Q: The target is a bacterial transposase IS110-like N-terminal domain-containing protein: MNFGPVAGIDVSKSFSDMCILSPDNQIFAQTKIYHDSTSMKHAEALLKKAADAFGSRPAVVMEATSHYHLSLFQFFSDCGYDVLVVNPLQSSSMKDFSI

The starting nanobody, numbered sequentially along its chain, is: EVQLVESGGGLVQPGGSLRLSCTTSTSISSFNAMGWYRQAPGKQRELVASITRGGRTNYADSMKGRFTISRDNARNTVFLEMNNLTTEDTAVYYCNAFRVLGPGGSADYWGQGTQVTVSS

The two are predicted to dock like this:
């Protein structure tokens, strides 16, 4: 496996599901993100733990969903993560990132 | 409740070695990761080494080749072998264990720390 760690975020209206994958495509952590500041800070704390575990910051991948992803995009971008936004037709390919 | 107990710290001369141990009150396989961090006077706590549930290890750059993290699941213990120590390794060393607790929650456990002093 040649990629660093990845945090895939399945965005929806009320909450999102985040899965952090190791460079070897194994699940490091899974959680829900409720779209408030406390929950987003918790999600970032998990990303920091992943960075310590794997030696690099996870790339953050999320789907574009009307406007529901925008607060997540802004939050993780402000924290300095590389954030990739994909359209909903490509969101099933988040599982394909686990090559 | 989860408890982490460090041991093995002490005074050592430059070039020497120490082995730190961290024993947990629960199975270490229950944690997403465990690791060692250190804090020298006037500095921020920094990563030393990490080991995941799956056994993957990571080291801060300045520790590569000198320090080794390992575990003994049967004894619920994580070790840090420290070799070729210098005065810049003087710090309190902390054991850390981390796990996700259900949706939206996680727990971050720390030991009380063990002092390592490298001095001639």
């Amino acid at each position: 496996m040649n990629f660093g760690p990845v945090a895939g975020i399945d965005v929806s209206k009320s909450f999102s599901d985040m899965c952090i994958l190791s460079p070897d495509n194994q699940i490091f952590a899974q959680t829900k993100i409720y779209h408030d500041s406390t929950s987003m800070k918790h999600a970032e704390a998990l990303l920091k733990k992943a960075a310590d575990a794997f030696g690099s910051r996870p790339a953050v991948v999320m789907e574009a969903t009307s406007h529901y992803h925008l607060s997540l995009f802004q939050f993780f971008s402000d924290c300095g993560y590389d954030v990739l936004v994909v359209n909903p037709l490509q969101s099933s390919s988040m599982k394909d990132f686990s090559i | 409740e989860v408890q982490l107990v460090e041991s093995g710290g002490g005074l050592v001369q430059p070039g020497g070695s120490l082995r730190l141990s961290c024993t947990t009150s629960t199975s270490i396989s229950s944690f997403n990761a465990m690791g060692w961090y250190r804090q020298a006077p006037g500095k921020q706590r920094e990563l030393v080494a990490s080991i995941t549930r799956g056994g993957r290890t990571n080291y801060a750059d300045s520790m590569k080749g000198r320090f080794t993290i390992s575990r003994d699941n049967a004894r619920n213990t994580v070790f840090l072998e420290m070799n070729n120590l210098t005065t810049e390794d003087t710090a309190v060393y902390y054991c850390n264990a981390f796990r996700v607790l259900g949706p939206g929650g996680s727990a971050d456990y720390w030991g009380q720390g063990t002092q390592v002093t490298v001095s001639s």

A: Every structure and outcome here is computed, and none has been confirmed by experiment.

Q: Is the A33F variant predicted to improve on the starting design?

A: Yes, it is an improvement. Ala33, in the binder's CDR1, rests against the target's Phe28. Phenylalanine keeps that contact and also reaches Lys49, Asp52 and Ala53 on a target helix, so its ring probably fills space that alanine leaves empty. Nearby, the binder's Ser50 gains a hydrogen bond to the Asp52 backbone, and its Phe98 trades the target's Phe28 for Ala45. This variant becomes the working design.

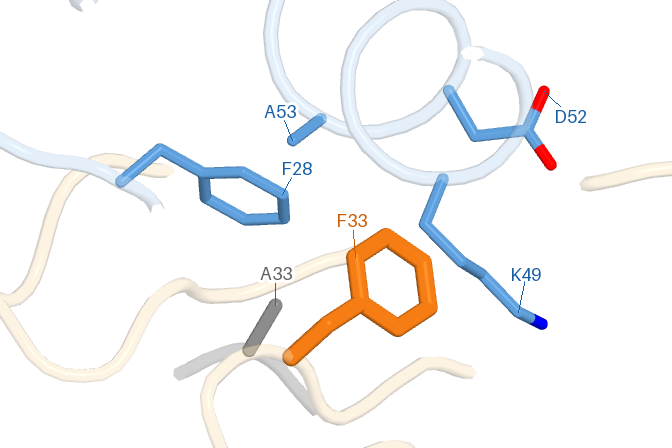
A33F beside the target's Phe28, Lys49, Asp52 and Ala53, with the old side chain gray, the new one orange and target residues blue. Dashes in these pictures mark polar contacts in a single prediction; only those that persist from model to model count as bonds in the text.

Q: True or false: G105S would boost the binder's predicted affinity.

A: False; it stays about level. Gly105, in CDR3, only grazes the target's His42, and serine does the same. The added hydroxyl finds no partner on the target, and the working design keeps glycine.

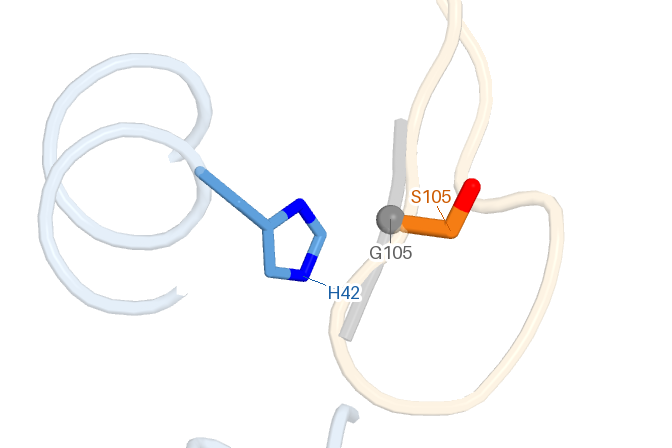
G105S and the target's His42.

Q: Is S106T expected to let the binder engage the target more strongly?

A: Yes, more strongly. Ser106 in CDR3 hydrogen-bonds to the target's His42. Threonine keeps that bond, adds one through its backbone and packs against the histidine. Its extra methyl group may give a closer fit and steady the loop, apparently outweighing a lost backbone bond between the binder's Gly104 and the target's Lys32. S106T joins A33F in the working design.

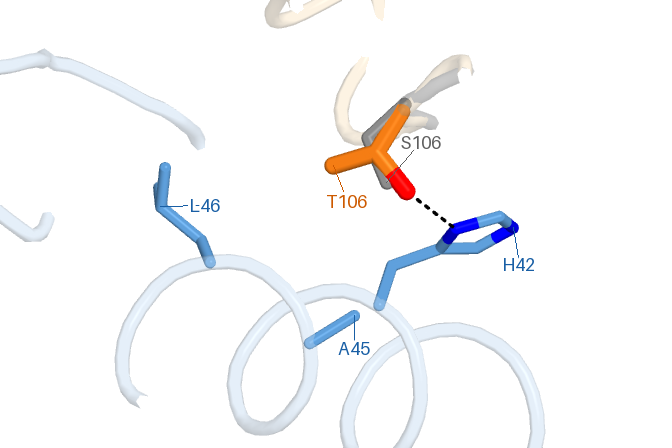
S106T with the target's His42, Ala45 and Leu46.

Q: Is the F98D variant predicted to improve on the working design?

A: No, it is a step backward. Phe98 in CDR3 lies against Ala45, Leu46 and Lys49 on the target's helix. Aspartate still touches Lys49 and forms a salt bridge with it, but leaves the two nonpolar residues. The binder's Thr106 also loses its backbone bond to His42. A charge pair seems a poor exchange for covering this hydrophobic patch.

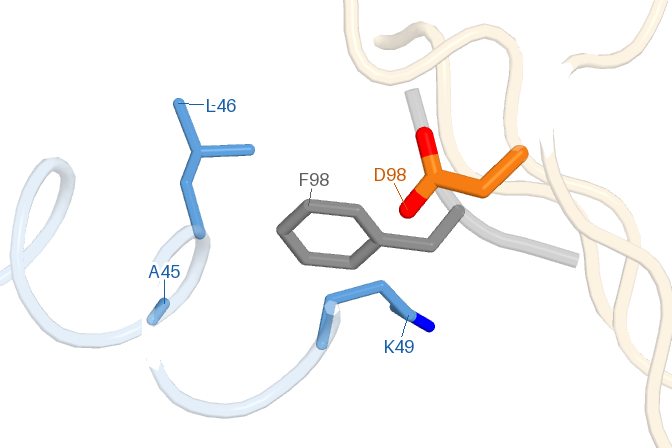
F98D with the target's Ala45, Leu46 and Lys49.

Q: True or false: G105N would raise the predicted affinity.

A: False; it is essentially unchanged. In the working design, Gly105 brushes the target's Thr31 and His42, and asparagine brushes only His42. The binder's Pro103 and Gly104 pick up contacts with the target's Lys32, but these bring no clear benefit, so glycine stays.

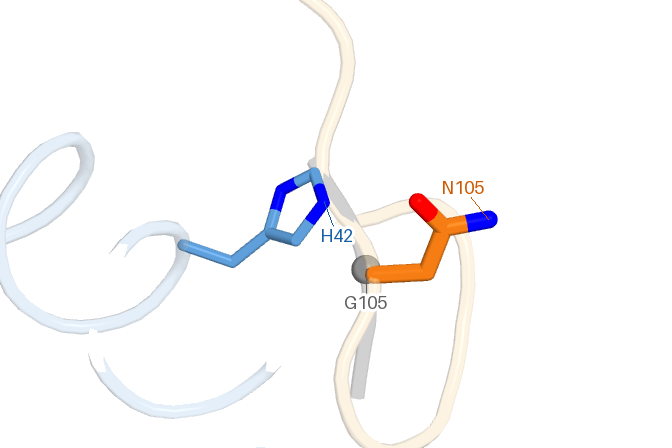
G105N and the target's His42.

Q: Will G105Y make the modelled binding stronger?

A: No, it is about as strong. Unlike glycine, tyrosine packs properly against the target's His42, and the neighboring binder residues again contact Lys32. The contacts don't explain why this earns nothing. Position 105 seems to be a tolerant spot at the rim of the interface, and the mutation is not carried forward.

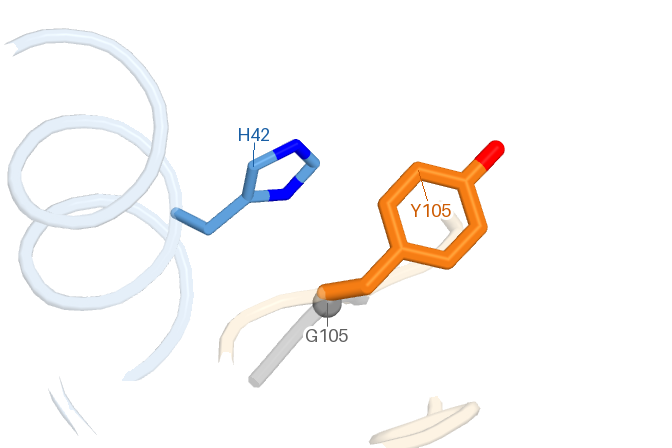
G105Y and the target's His42.

Q: Is V100S a predicted improvement on the working design?

A: No, it is a setback. Val100 in CDR3 packs against Thr31 on a target strand and Leu46 on the helix. Serine loses both and only skims Phe28, Ala29 and Gln30. Contacts shift as far away as CDR2, where the binder's Arg56 leaves the target's Pro23 and Asp24. Valine's branched, nonpolar side chain probably seats the loop in a way that a small polar one cannot.

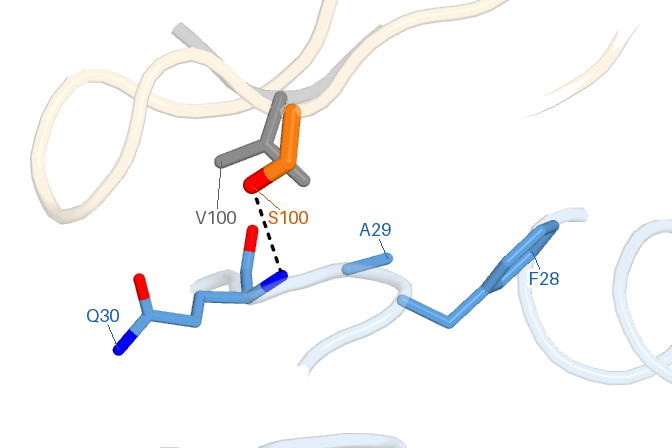
V100S with the target's Phe28, Ala29 and Gln30, the earlier binder overlaid on the new pose.

Q: True or false: R56S would increase the computed affinity.

A: False; it holds roughly steady. Arg56 in CDR2 packs against the target's Pro23 and Phe54 and forms a salt bridge with Asp24. Serine retains only a faint contact with Phe54. The salt bridge evidently contributes little, perhaps because water competes well for charges at an exposed edge. With nothing gained, arginine stays.

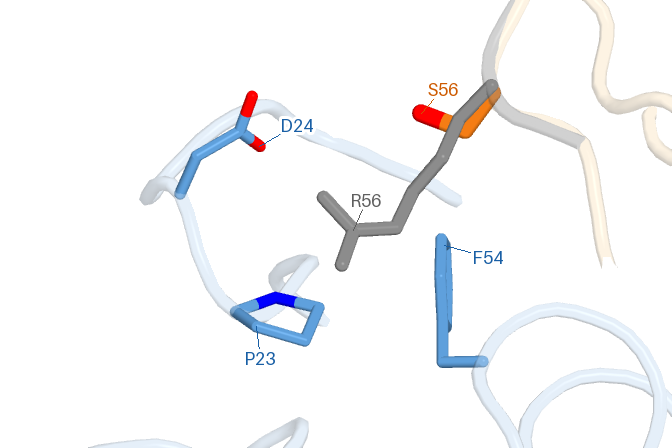
R56S with the target's Pro23, Asp24 and Phe54.

Q: Is G104Y expected to give a stronger hold on the target?

A: No, a weaker one. Gly104 in CDR3 lightly touches the target's Thr31, Lys32, Tyr34, Ser39 and His42. Tyrosine packs against Tyr34, Asp36, Thr38 and Ser39, hydrogen-bonds to Asp36 and bonds to His42 through its backbone. However, the binder's Thr106 loses its hydrogen bonds to His42. Making room for the ring likely displaces the loop, at a cost the new contacts don't repay.

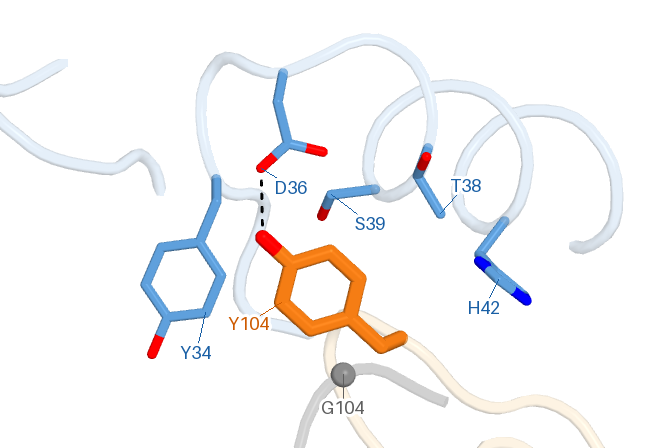
G104Y with the target's Tyr34, Asp36, Thr38, Ser39 and His42, the earlier binder overlaid on the new pose.

Q: Is the T106D variant predicted to outperform the working design?

A: No, it falls behind. Aspartate still hydrogen-bonds to the target's His42, but lacks threonine's backbone bond and packing. The binder's Asn32 and Thr52 also stop packing against the target's Phe28. Since serine hydrogen-bonds here too, threonine's advantage over both probably comes from its shape.

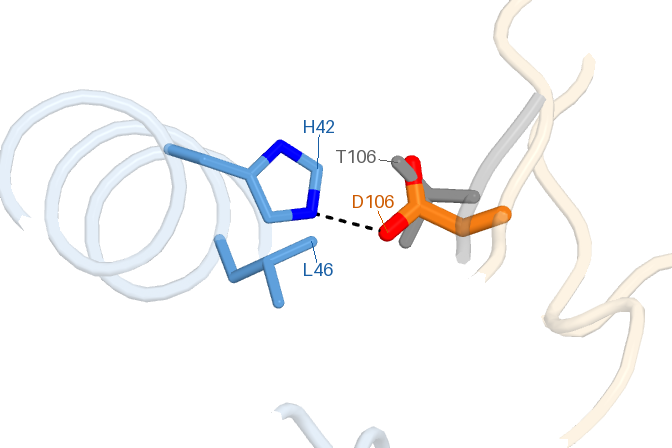
T106D with the target's His42 and Leu46, the earlier binder overlaid on the new pose.

Q: True or false: R56V would boost the predicted affinity.

A: False; it stays about level. Valine packs against the target's Phe54 but gives up arginine's contact with Pro23 and its salt bridge to Asp24. Charged, polar and nonpolar residues all fare alike here, which suggests that little depends on this side chain. The working design is unchanged.

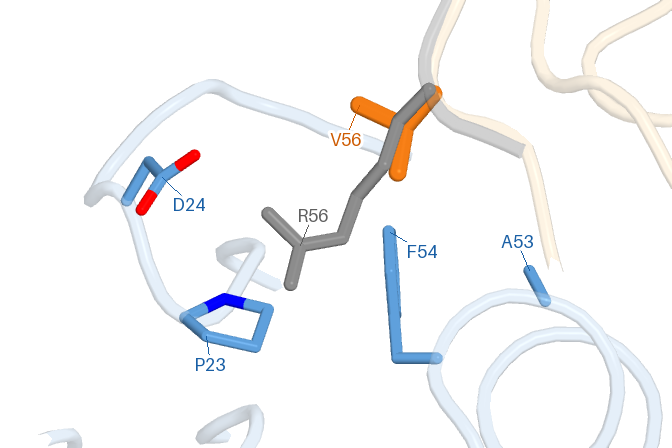
R56V with the target's Pro23, Asp24, Ala53 and Phe54.

Q: Will D108Y let the binder engage the target more strongly in the predictions?

A: No, far less strongly. Asp108 in CDR3 forms a salt bridge with the target's Lys49. With tyrosine, the binder has no reliable predicted placement, so no new contacts can be described. The lost charge, the added bulk or both could be responsible.

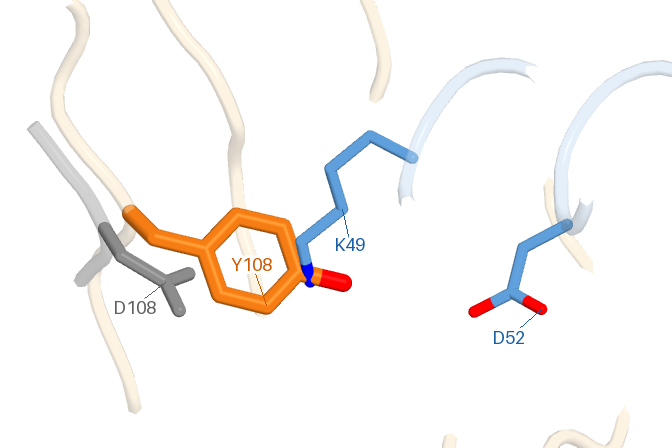
D108Y with the target's Lys49 and Asp52, the variant overlaid on the working design's pose.

Q: Is the N96R variant predicted to be better than the working design?

A: No, it is much worse. Asn96, at the base of CDR3, hydrogen-bonds to the target's Lys49. With arginine, the binding arrangement becomes uncertain. A plausible reason is that a long, positive side chain crowds and repels the lysine, whereas asparagine can accept a hydrogen bond from it.

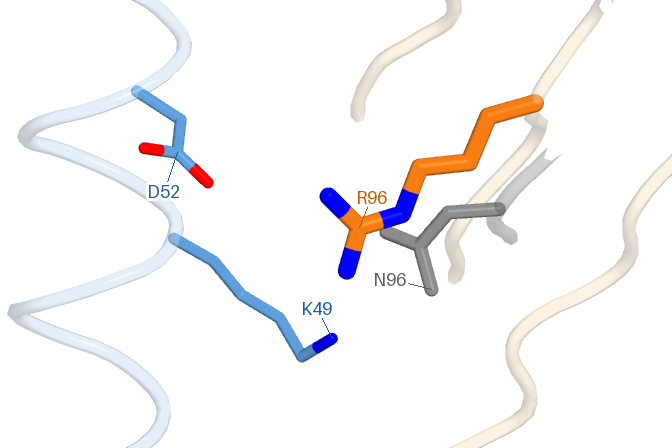
N96R with the target's Lys49 and Asp52.

Q: True or false: G104D would raise the modelled affinity.

A: False; it goes down. Aspartate replaces glycine's light contacts with packing against the target's Lys32 and Tyr34. The binder's Pro103 moves from Tyr34 to Lys32, and Thr106 loses its backbone bond to His42. Both replacements for Gly104 disturb that bond, suggesting that the loop needs glycine's small size or flexibility.

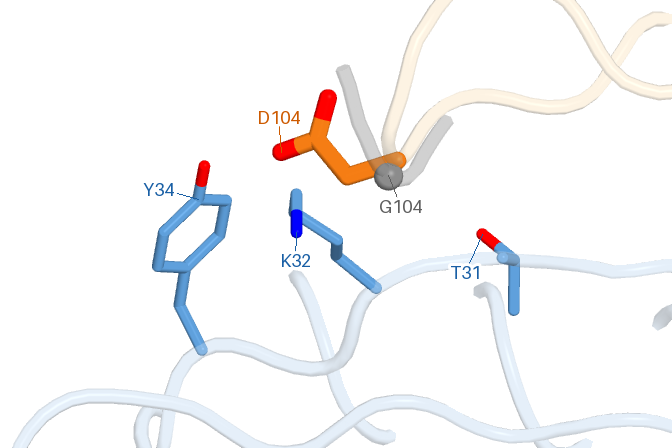
G104D with the target's Thr31, Lys32 and Tyr34.

Q: Is S50K expected to make the binder engage more strongly?

A: No, much less strongly. Ser50 in CDR2 hydrogen-bonds to the backbone of the target's Asp52. Lysine might in principle pair with that aspartate, but the variant yields no trustworthy pose. Serine sits close against the target's main chain, where a long side chain probably has no room.

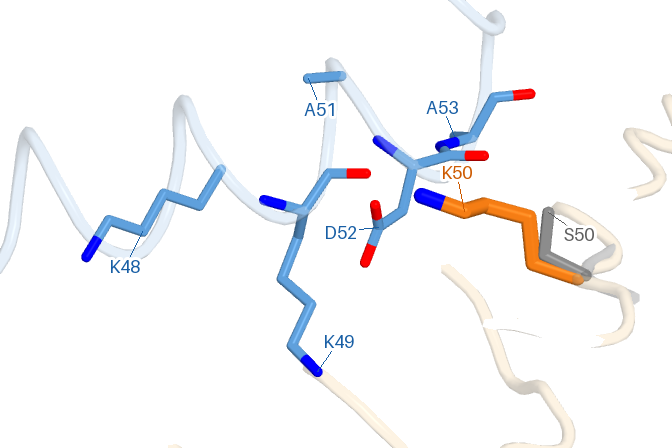
S50K with the target's Lys48, Lys49, Ala51, Asp52 and Ala53, the variant overlaid on the working design's pose.

Q: Is F98Q predicted to be an improvement on the working design?

A: No, it is a large step backward. Glutamine touches the target's Phe28 and Lys49 and hydrogen-bonds to both, the former at its backbone, but gives up phenylalanine's packing against Ala45 and Leu46. The binder shifts, and its Asn32 and Thr52 lose their contacts with Phe28. As with aspartate, polar bonds seem unable to replace the ring's nonpolar surface.

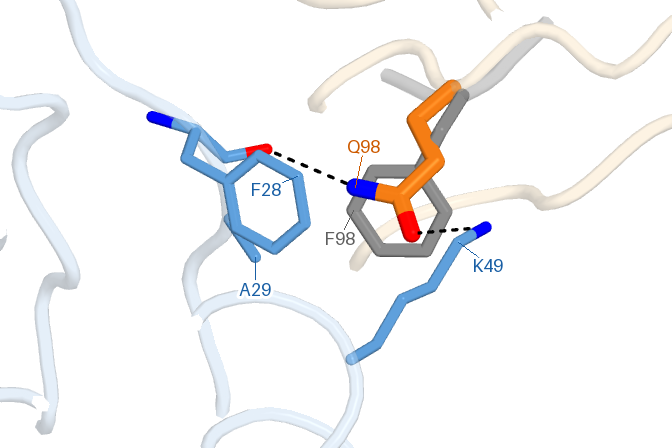
F98Q with the target's Phe28, Ala29 and Lys49, the earlier binder overlaid on the new pose.

Q: True or false: S50R would boost the predicted affinity.

A: False; it drops sharply. Arginine replaces the serine that bonds to the target's Asp52 backbone, and the binder can no longer be placed with confidence. As with lysine, crowding is a likely cause, though positive charge near the target's Lys49 may contribute.

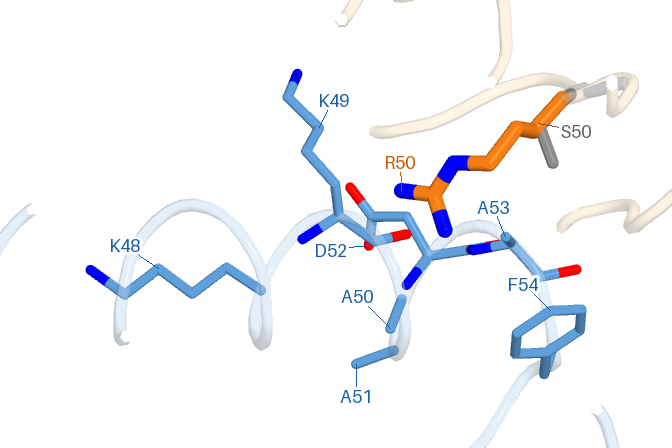
S50R with the target's helical stretch from Lys48 to Phe54, the variant overlaid on the working design's pose.

Q: Which design is best overall?

A: It is A33F+S106T, which has a confidently modelled interface and is predicted to bind far better than the starting nanobody: EVQLVESGGGLVQPGGSLRLSCTTSTSISSFNFMGWYRQAPGKQRELVASITRGGRTNYADSMKGRFTISRDNARNTVFLEMNNLTTEDTAVYYCNAFRVLGPGGTADYWGQGTQVTVSS

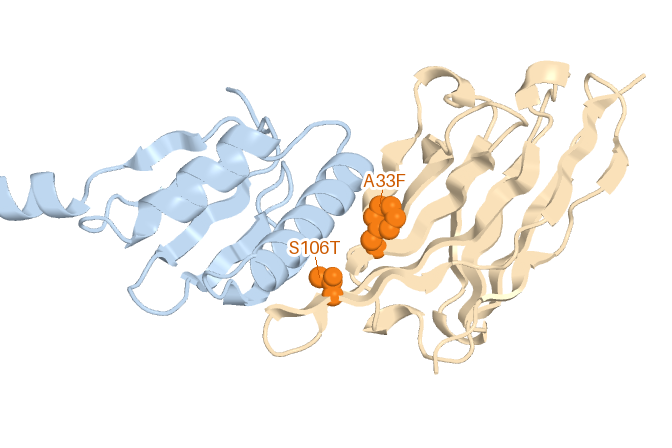
The final complex, with the target pale blue, the binder pale orange and the side chains that differ from the start as orange spheres.

Q: What does this target want from a binder?

A: The predictions favor nonpolar cover for the target's helix and neighboring strand. The binder's Phe33 spans Phe28 and the helix around Lys49 to Ala53, Phe98 covers Ala45 and Leu46, and Val100 links Leu46 to Thr31. They also favor compact polar partners: Thr106 for the target's His42, Asn96 and Asp108 for Lys49, and Ser50 for the Asp52 backbone.

Binder positions 56 and 105 tolerate the replacements tried without gaining from them. The predictions argue against polar residues at 98 or 100, long positive ones at 50 or 96, aspartate at 106, tyrosine at 108 and larger residues in place of Gly104. Added contacts appear to help only if the binder keeps its seating on this surface.